Designing a minibinder against a DUF2480 family protein

This site on a DUF2480 family protein mixes oily and charged chemistry. Its loops present aromatic and aliphatic side chains beside acidic residues, a lysine and exposed backbone, so a binder has to cover hydrophobic surface while finding partners for the polar groups next to it. All structures and binding effects described here are computed, and none are measured.

Target sequence: MDEIVNKVANSKLMVFDLEDYYPEENHVTSIDISQWLFGGFVLKESEFRDHLKNTDWSVYQDKYVALFCSEDAILPAWAFTLVTVHLVPYALKVVQGSKENAIIEWYQDVLNKLDYTDYFDKPLILKGCAKKQVPQEVYTIAIQKLIKVAKSVMFGEACSAVPLYKRK

Starting binder, 87 residues: GLSEKEVKRKLKKQIKKISKEKARKITEKMGDDIWLGGEPGFPESEEERKELNKKNLRLLAEVMAKVFPELKEEIEEKKEEKLKELN

Predicted structure:
């Protein structure tokens, strides 16, 4: 029992769990701009601007906000740009795309700011899909950081890990 | 950008989803500030912007009248009213 764990962790195995950095529910949100379209499918500038003027943008304070349009509408490019102008004073970041795209941007920012010194020359297990829906792209981002400092990286769990990388 | 043919196709698809009653409400409020996003390039002058918006109003009215022929006269009257206001 403990012997198996000690054998794998013989060089002080570290766990890098991406779920530890998953954004809290109130830190990432999305806006479907179709709610502001005339008839639900076309942009009428006066009504679009009125909707934006009457929106309480302060609810987006300190959030990552994904902008998308759920309708297959024919939109001028400036539609998303104008919504972004209103968000900039409040939001931490605006992403044109899905909520998943905003979560990926959250991870990119967090992983870029982390201090990796505790992982120097350590064997690591990279994991993150136990309870949260960590986007697969986040693993691709994380591994690029981890191989710069780690002795080895495995994917998954200690007793069933898939080897990914070992320094020469 | 989208061709005029592709713009009409997308509009027709969306307009077919709405009720006659909603189509009448859209007709009452349609105007000279419709943006359809399919045009090549951005208008380089106020005159070009006005012509673009007139074209978009005509396209919207045309497709609305095809999907709701019973509203054709109402749609044409509102379109012409708004086009006169742009001059």
């Amino acid at each position: 029992m403990d012997e198996i764990v000690n054998k794998v962790a013989n060089s002080k195995l570290m766990v890098f769990d991406l779920e530890d950095y998953y954004p809290e529910e109130n830190h990432v949100t999305s806006i479907d701009i179709s709610q502001w379209l005339f008839g639900g499918f076309v942009l009428k500038e006066s009504e679009f601007r009125d909707h934006l003027k009457n929106t309480d943008w302060s609810v987006y304070q300190d959030k990552y906000v994904a902008l998308f349009c759920s309708e297959d509408a024919i939109l001028p490019a400036w539609a998303f740009t104008l919504v972004t102008v209103h968000l900039v004073p409040y939001a931490l970041k605006v992403v044109q795309g899905s909520k998943e795209n905003a979560i990926i941007e959250w991870y990119q920012d967090v992983l870029n700011k982390l201090d990796y010194t505790d992982y120097f020359d350590k064997p690591l297990i990279l994991k993150g899909c136990a309870k949260k829906q960590v986007p697969q792209e986040v693993y691709t981002i994380a591994i690029q950081k981890l191989i710069k400092v780690a002795k080895s990286v495995m994917f998954g769990e200690a007793c069933s890990a898939v080897p990914l990388y070992k320094r020469k | 950008g989208l061709s005029e043919k592709e713009v009409k196709r997308k509009l027709k698809k969306q307009i077919k989803k709405i009720s006659k009653e909603k189509a009448r409400k859209i007709t009452e409020k349609m105007g000279d500030d419709i943006w359809l996003g399919g045009e090549p390039g951005f208008p380089e002058s106020e005159e070009e912007r006005k012509e673009l918006n007139k074209k978009n109003l005509r396209l919207l009215a045309e497709v609305m009248a095809k999907v709701f022929p019973e509203l054709k006269e109402e749609i044409e009257e509102k379109k012409e009213e708004k086009l006169k206001e742009l001059n």

In the starting model, the binder's first helix lies against target F41, D72 and I74, and its second covers target F38, G39 and F41. The following loop, including binder D33 to L36, runs along target V42 to S46 and reaches P76 and W78. Every substitution is in the binder, and each mutant is built from and compared with the best design so far, initially the starting binder.

Mutant 1. The combination K10V, I18S, K29Y and D33R appears, in the prediction, to impair binding severely. No reliable pose emerges, so only the old contacts offer clues. Binder D33 forms a salt bridge with target K44, and arginine would put like charges together there. Valine also cannot keep the salt bridge from binder K10 to target D72.

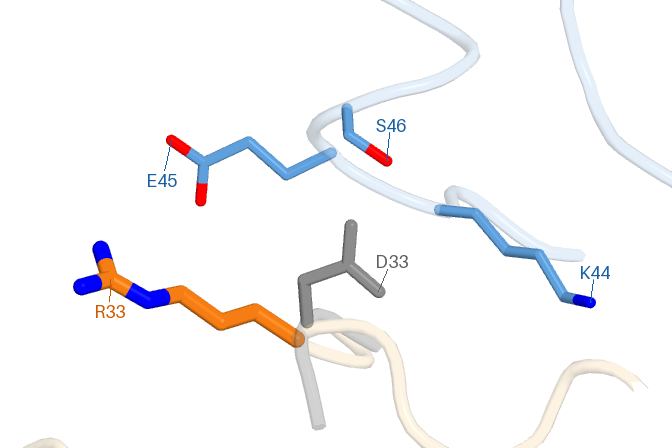
D33R beside target K44, E45 and S46, with the old side chain in gray, the new one in orange and target residues in blue. Throughout, dashed lines are the polar contacts of just the one model drawn; only those that persist from model to model count as bonds in the text.

Mutant 2. The K22V, D33W, W35R, L36I form is predicted to grip the target far less tightly. Its placement is uncertain. Binder W35 normally rests on target L43, P76 and W78 while hydrogen bonding to E45. Arginine may suit that largely nonpolar patch poorly, and tryptophan at 33 has no charge to offer target K44.

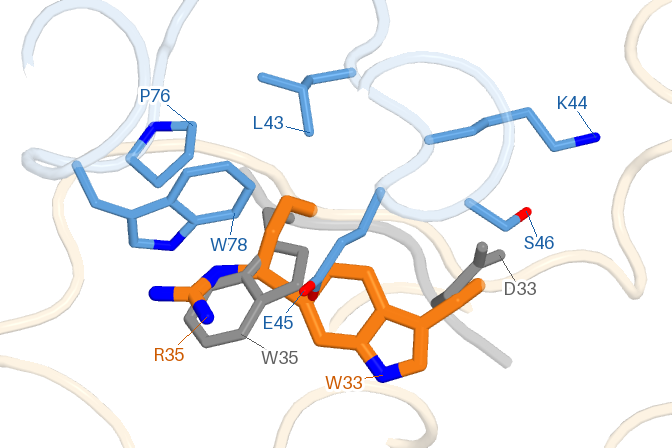
W35R and D33W with target L43, K44, E45, S46, P76 and W78.

Mutant 3. Here's what K10M, Q14E, I26E and L36I do to this binder: they sharply lower predicted affinity. Binder M10 still touches target I74 but loses the D72 salt bridge. Binder E14 sits near target E71 and D72, while binder E26 gives up target G39 and F41 and approaches E47. Binder I36 shifts from target V42 to I74, and binder K29 and I34 lose their packing against target F38. Charge repulsion and poorer hydrophobic cover probably both contribute.

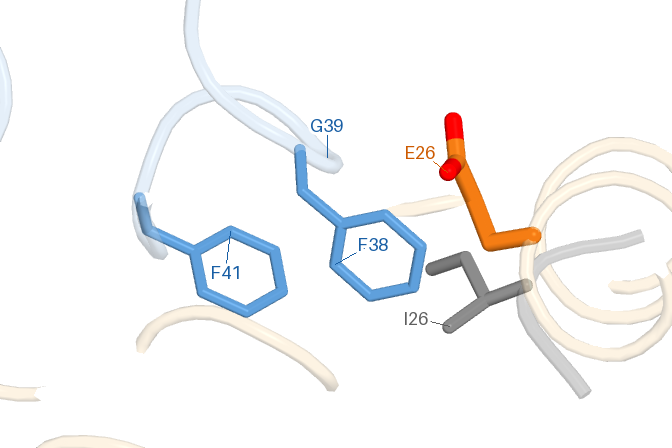
I26E with target F38, G39 and F41.

Mutant 4. Together, K10L, L11A, K17Q and W35Y appear to weaken modelled binding greatly. The complex cannot be placed with confidence. Leucine at 10 removes the charge that pairs with target D72, alanine at 11 offers little to target F41, and tyrosine shrinks the ring at 35. Any of these could matter.

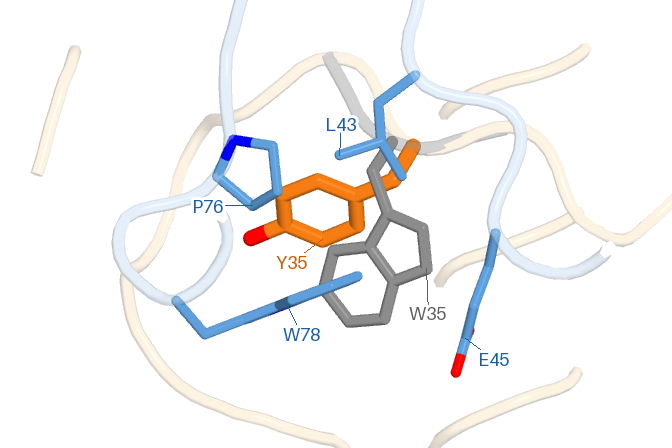
W35Y with target L43, E45, P76 and W78.

Mutant 5. The K10H, K17G, K22R, K29I form is expected to hold the target much more loosely. There is no dependable pose. Histidine is shorter than lysine and mostly neutral, making it a doubtful partner for target D72. Binder K17 only grazes target E71, but glycine there could destabilize the first helix.

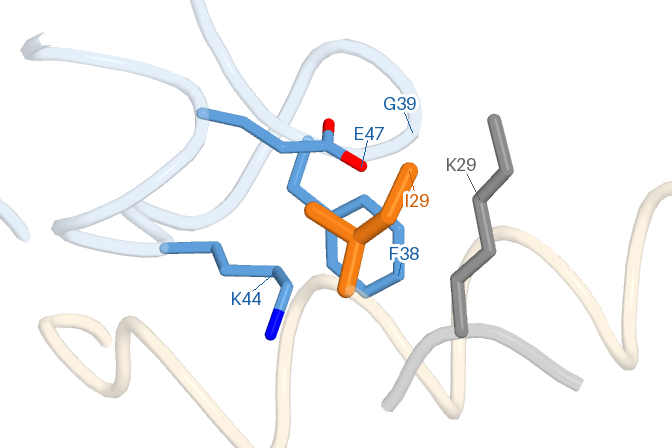
K29I, laid onto the earlier design's pose, with target F38, G39, K44 and E47.

Mutant 6. With L11Y, I15T and M30E, computed affinity falls steeply. Binder L11 and I15 both lie against target F41 in the starting model. A bulkier ring at one and a smaller, polar side chain at the other may spoil that fit, although no trustworthy pose is available to check.

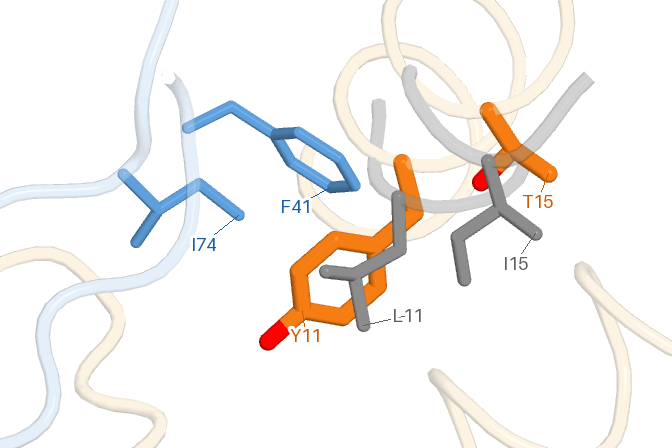
L11Y and I15T with target F41 and I74.

Mutant 7. The set Q14R, E21D, W35Y and L36I is predicted to impair binding badly. Yet binder R14 keeps the contacts of glutamine and adds a salt bridge to target E71. Binder Y35 retains the partners of tryptophan, binder I36 stays on target V42, and position 21 remains without a steady contact. These interactions do not explain the loss.

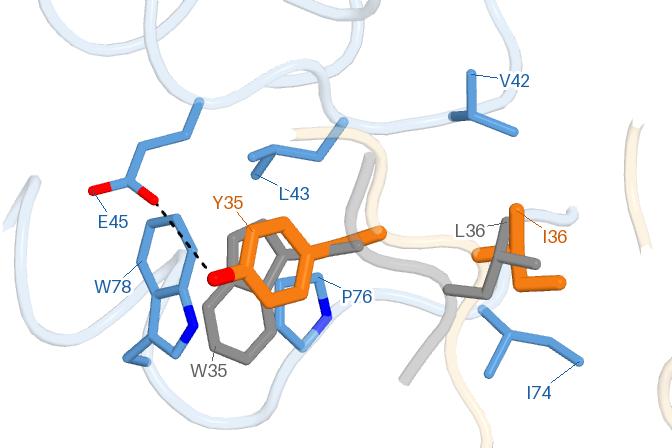
W35Y and L36I with target V42, L43, E45, I74, P76 and W78.

Mutant 8. The Q14R, M30F, W35Y, L36I form has a far weaker predicted grip. Binder R14 again pairs with target E71, but loses the hydrogen bond to the D72 backbone. Binder I36 only brushes target V42 and I74, and binder F30 finds no steady partner. The three substitutions shared with mutant 7 fall under suspicion, though they cannot be separated.

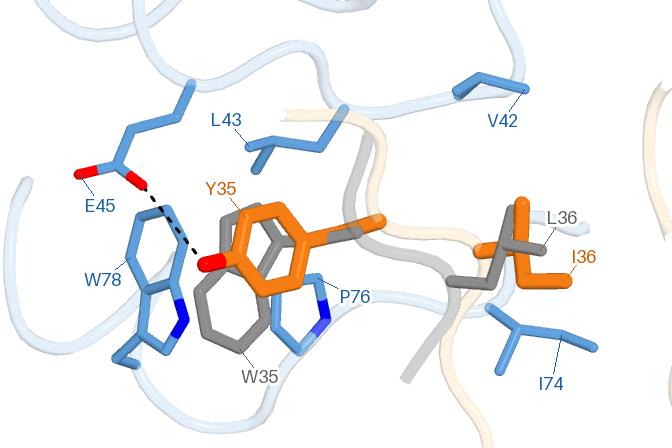
W35Y and L36I beside target V42, L43, E45, I74, P76 and W78.

Mutant 9. Here's what K29E, W35M, L36E and G37E do in the model: they lower affinity drastically. No convincing pose is found. Methionine lacks the broad ring and hydrogen bond donor of binder W35, and glutamate at 36 puts charge where leucine meets target V42. Replacing binder G37 may also restrict the loop's shape.

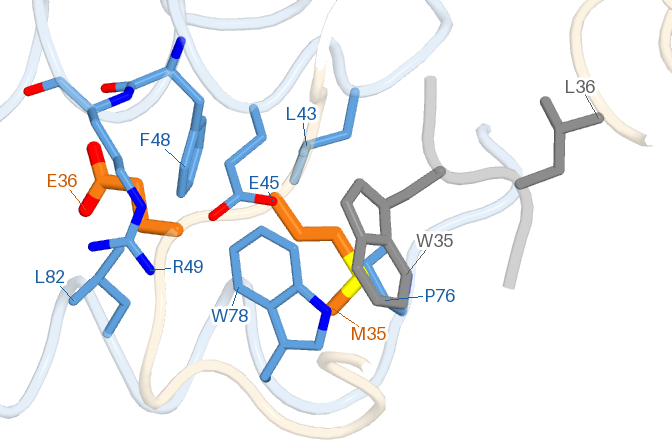
W35M and L36E, laid onto the earlier design's pose, with target L43, E45, P76 and W78 among the residues drawn.

Mutant 10. The combination K29Y, D33T, W35I and L36F appears to cost a great deal of predicted binding. The pose is unresolved. Threonine cannot form a salt bridge with target K44, and the isoleucine side chain cannot hydrogen bond to target E45. Both are also beta-branched, which could disturb the loop's backbone pairing with the target.

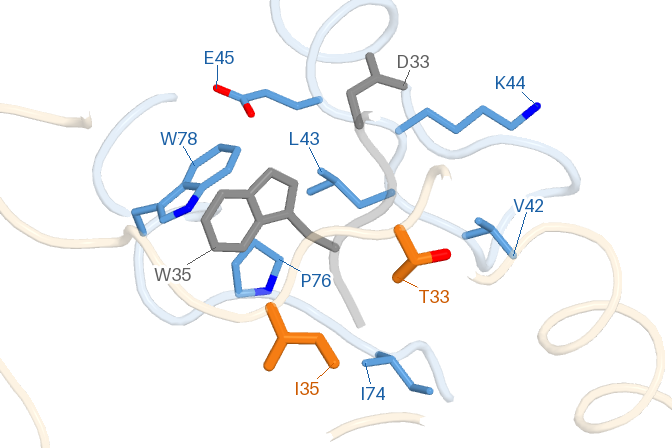
W35I and D33T with target V42, L43, K44, E45, I74, P76 and W78.

Mutant 11. The Q14D, W35L, L36Q form is modelled as gripping far less tightly. It has no reliable placement. Aspartate at 14 would bring another acid toward target E71 and D72, and cannot donate the hydrogen bond that glutamine does. The loop substitutions probably reduce hydrophobic cover of target V42, L43, P76 and W78.

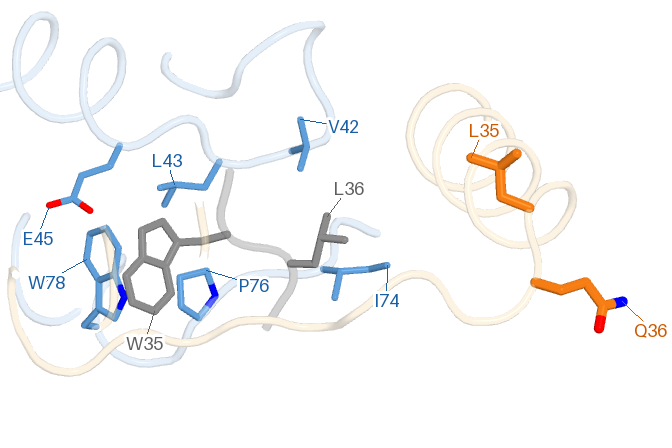
W35L and L36Q, laid onto the earlier design's pose, with target V42, L43, E45, I74, P76 and W78.

Mutant 12. With D33E, W35M and G38F, expected affinity drops a long way. The model again settles on no firm pose. Glutamate preserves the charge at 33, but its extra length may misalign the bonds to target K44 and S46. Losing the tryptophan or adding bulk at binder position 38 could equally be responsible.

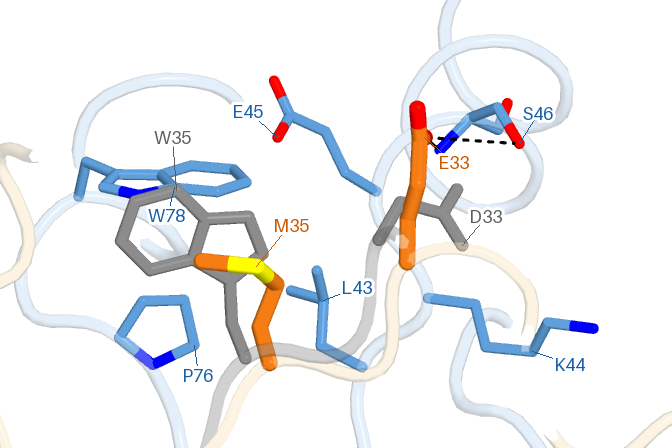
W35M and D33E with target L43, K44, E45, S46, P76 and W78.

Mutant 13. Together, L11M, D33Y, I34Q and L36M are predicted to impair binding heavily. The new contacts cannot be read with confidence. Both methionines preserve hydrophobic character, but tyrosine removes the acid facing target K44, and glutamine makes position 34 polar where isoleucine lies against target F38. Those two seem the likelier causes.

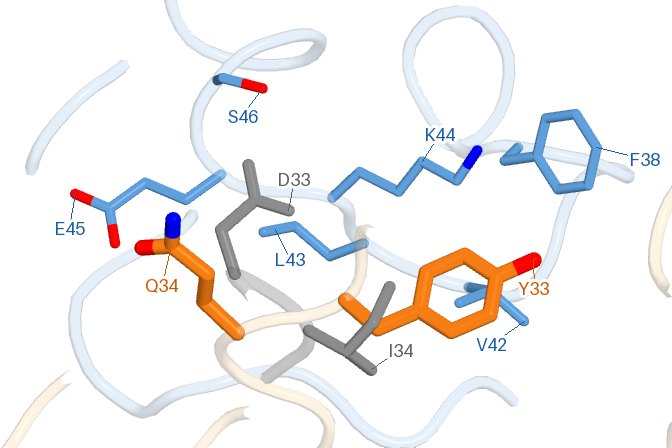
D33Y and I34Q with target F38, V42, L43, K44, E45 and S46.

Mutant 14. The K10R, K13M, I26G, D33H form holds the target far less tightly in the prediction. No credible pose results. Arginine keeps the positive charge at 10, whereas glycine removes the side chain covering target F38, G39 and F41 and may loosen the second helix. Histidine at 33 also gives up the charge pairing with target K44.

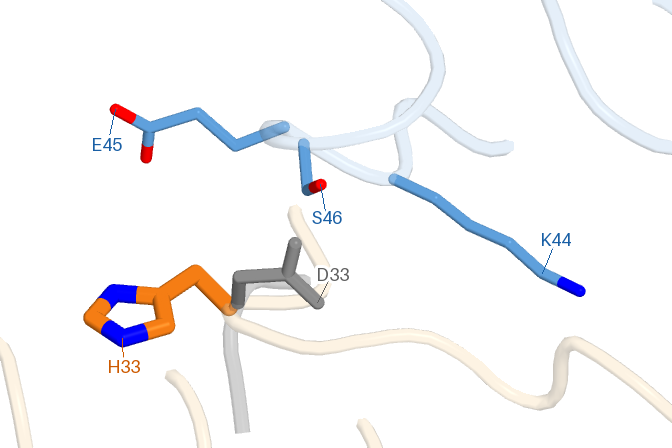
D33H with target K44, E45 and S46.

Mutant 15. Here's what Q14N, K17S, I26N and L36V do to this binder: they cut computed affinity deeply. Its position on the target is uncertain. Asparagine at 14 may be too short to reach the backbone of target D72, and at 26 it sets a polar group against two target phenylalanines. Valine at 36 offers less surface to target V42.

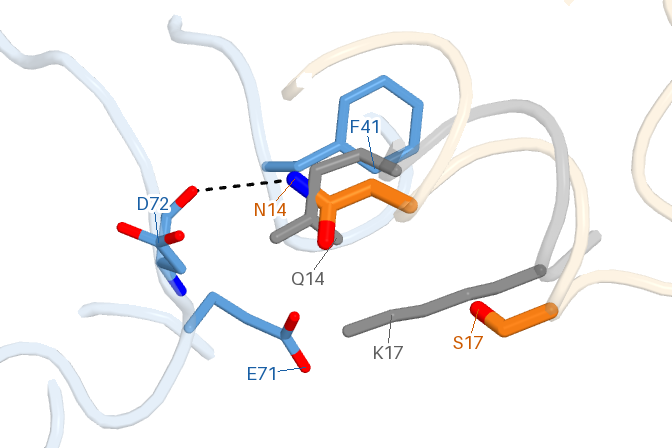
Q14N and K17S with target F41, E71 and D72.

Mutant 16. The set K29E, I34L and L60F appears to improve predicted binding. Binder L60, in the third helix, has no steady target contact, but phenylalanine there reaches target F41 and V42. Binder L34 keeps target F38 and K44, and binder M30 now settles against F38. Binder E29 stays on target F38 but loses a backbone hydrogen bond to K44 and lies near the like-charged E47, while binder L36 loses target V42. Added hydrophobic cover plausibly outweighs these costs, though no substitution is tested alone. All three carry forward into the new best design so far.

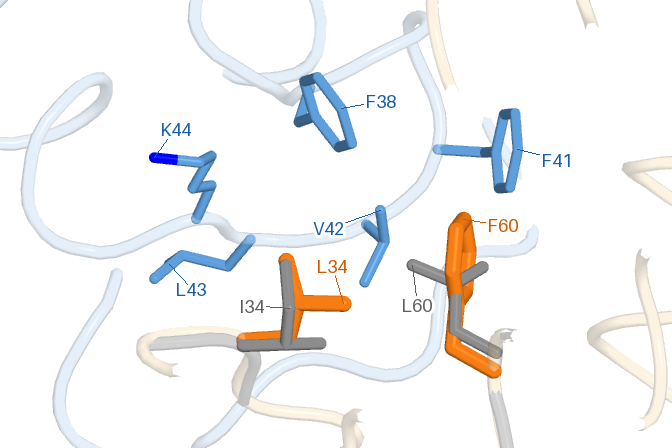
I34L and L60F with target F38, F41, V42, L43 and K44.

Mutant 17. The K10R, I26L, G38D, E39P form is predicted to grip the target more tightly. Binder R10 keeps target D72 and I74 and adds a hydrogen bond to the A73 backbone. Binder L26 covers target F38, G39 and F41, where isoleucine in mutant 16 touches only the two rings. Binder D38 meets target P76 and hydrogen bonds to the A77 backbone. Binder P39 makes no steady contact but may stiffen the loop. Nearby, binder G37 gains a backbone hydrogen bond with target I74, and binder L34 and L36 engage target V42, although binder F60 leaves target F41. The extra backbone bonds may explain the gain, but credit belongs to the set, and all four carry forward. K10R also occurs in mutant 14, as K29E does in mutant 9, so a poor combination need not rule out each member.

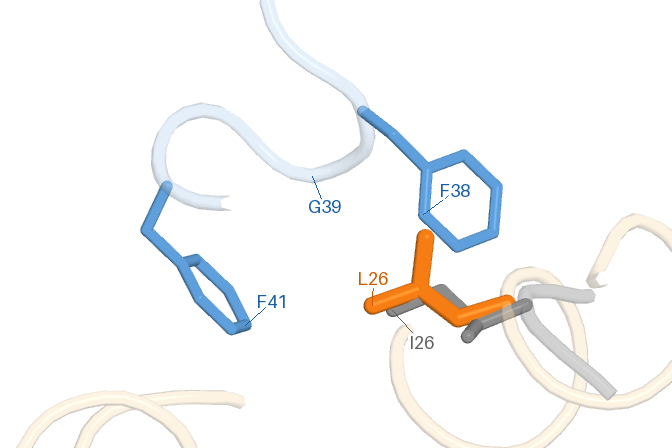
I26L with target F38, G39 and F41.

Mutant 17 is the best design overall. It has a confidently modelled interface and better predicted binding than the start, from which it differs by K10R, I26L, K29E, I34L, G38D, E39P and L60F.

Final binder: GLSEKEVKRRLKKQIKKISKEKARKLTEEMGDDLWLGDPPGFPESEEERKELNKKNLRLFAEVMAKVFPELKEEIEEKKEEKLKELN

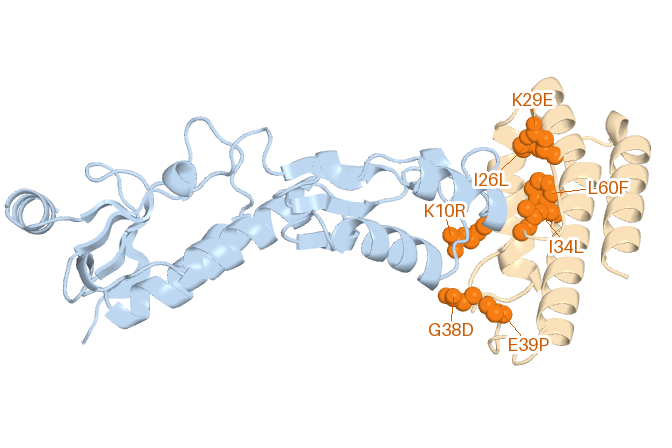
The whole final complex, with the target in pale blue, the binder in pale orange and side chains that differ from the start as orange spheres.

The predictions favor hydrophobic cover for target F38, F41 and V42, supplied by binder L11, I15, L26, M30, L34, L36 and F60. They also favor a loop that pairs with the target's backbone. Within it, binder D33 provides a short acid for target K44 and S46, and binder W35 provides a large ring for target L43, P76 and W78 and a hydrogen bond to E45. Binder G37 and D38 extend the pairing to target I74 and A77. Target D72 is best served by a long positive side chain at binder position 10 and glutamine at 14, and in the final model binder R49 adds a salt bridge to target E45.

The predictions argue against replacing binder D33 or W35, putting acids at 14, or making 11, 15, 26, 34 or 36 small or polar. Every mutant that alters binder Q14 or L36 also fares much worse, even with a conservative replacement. Because all substitutions come in groups, these preferences are inferences from combinations.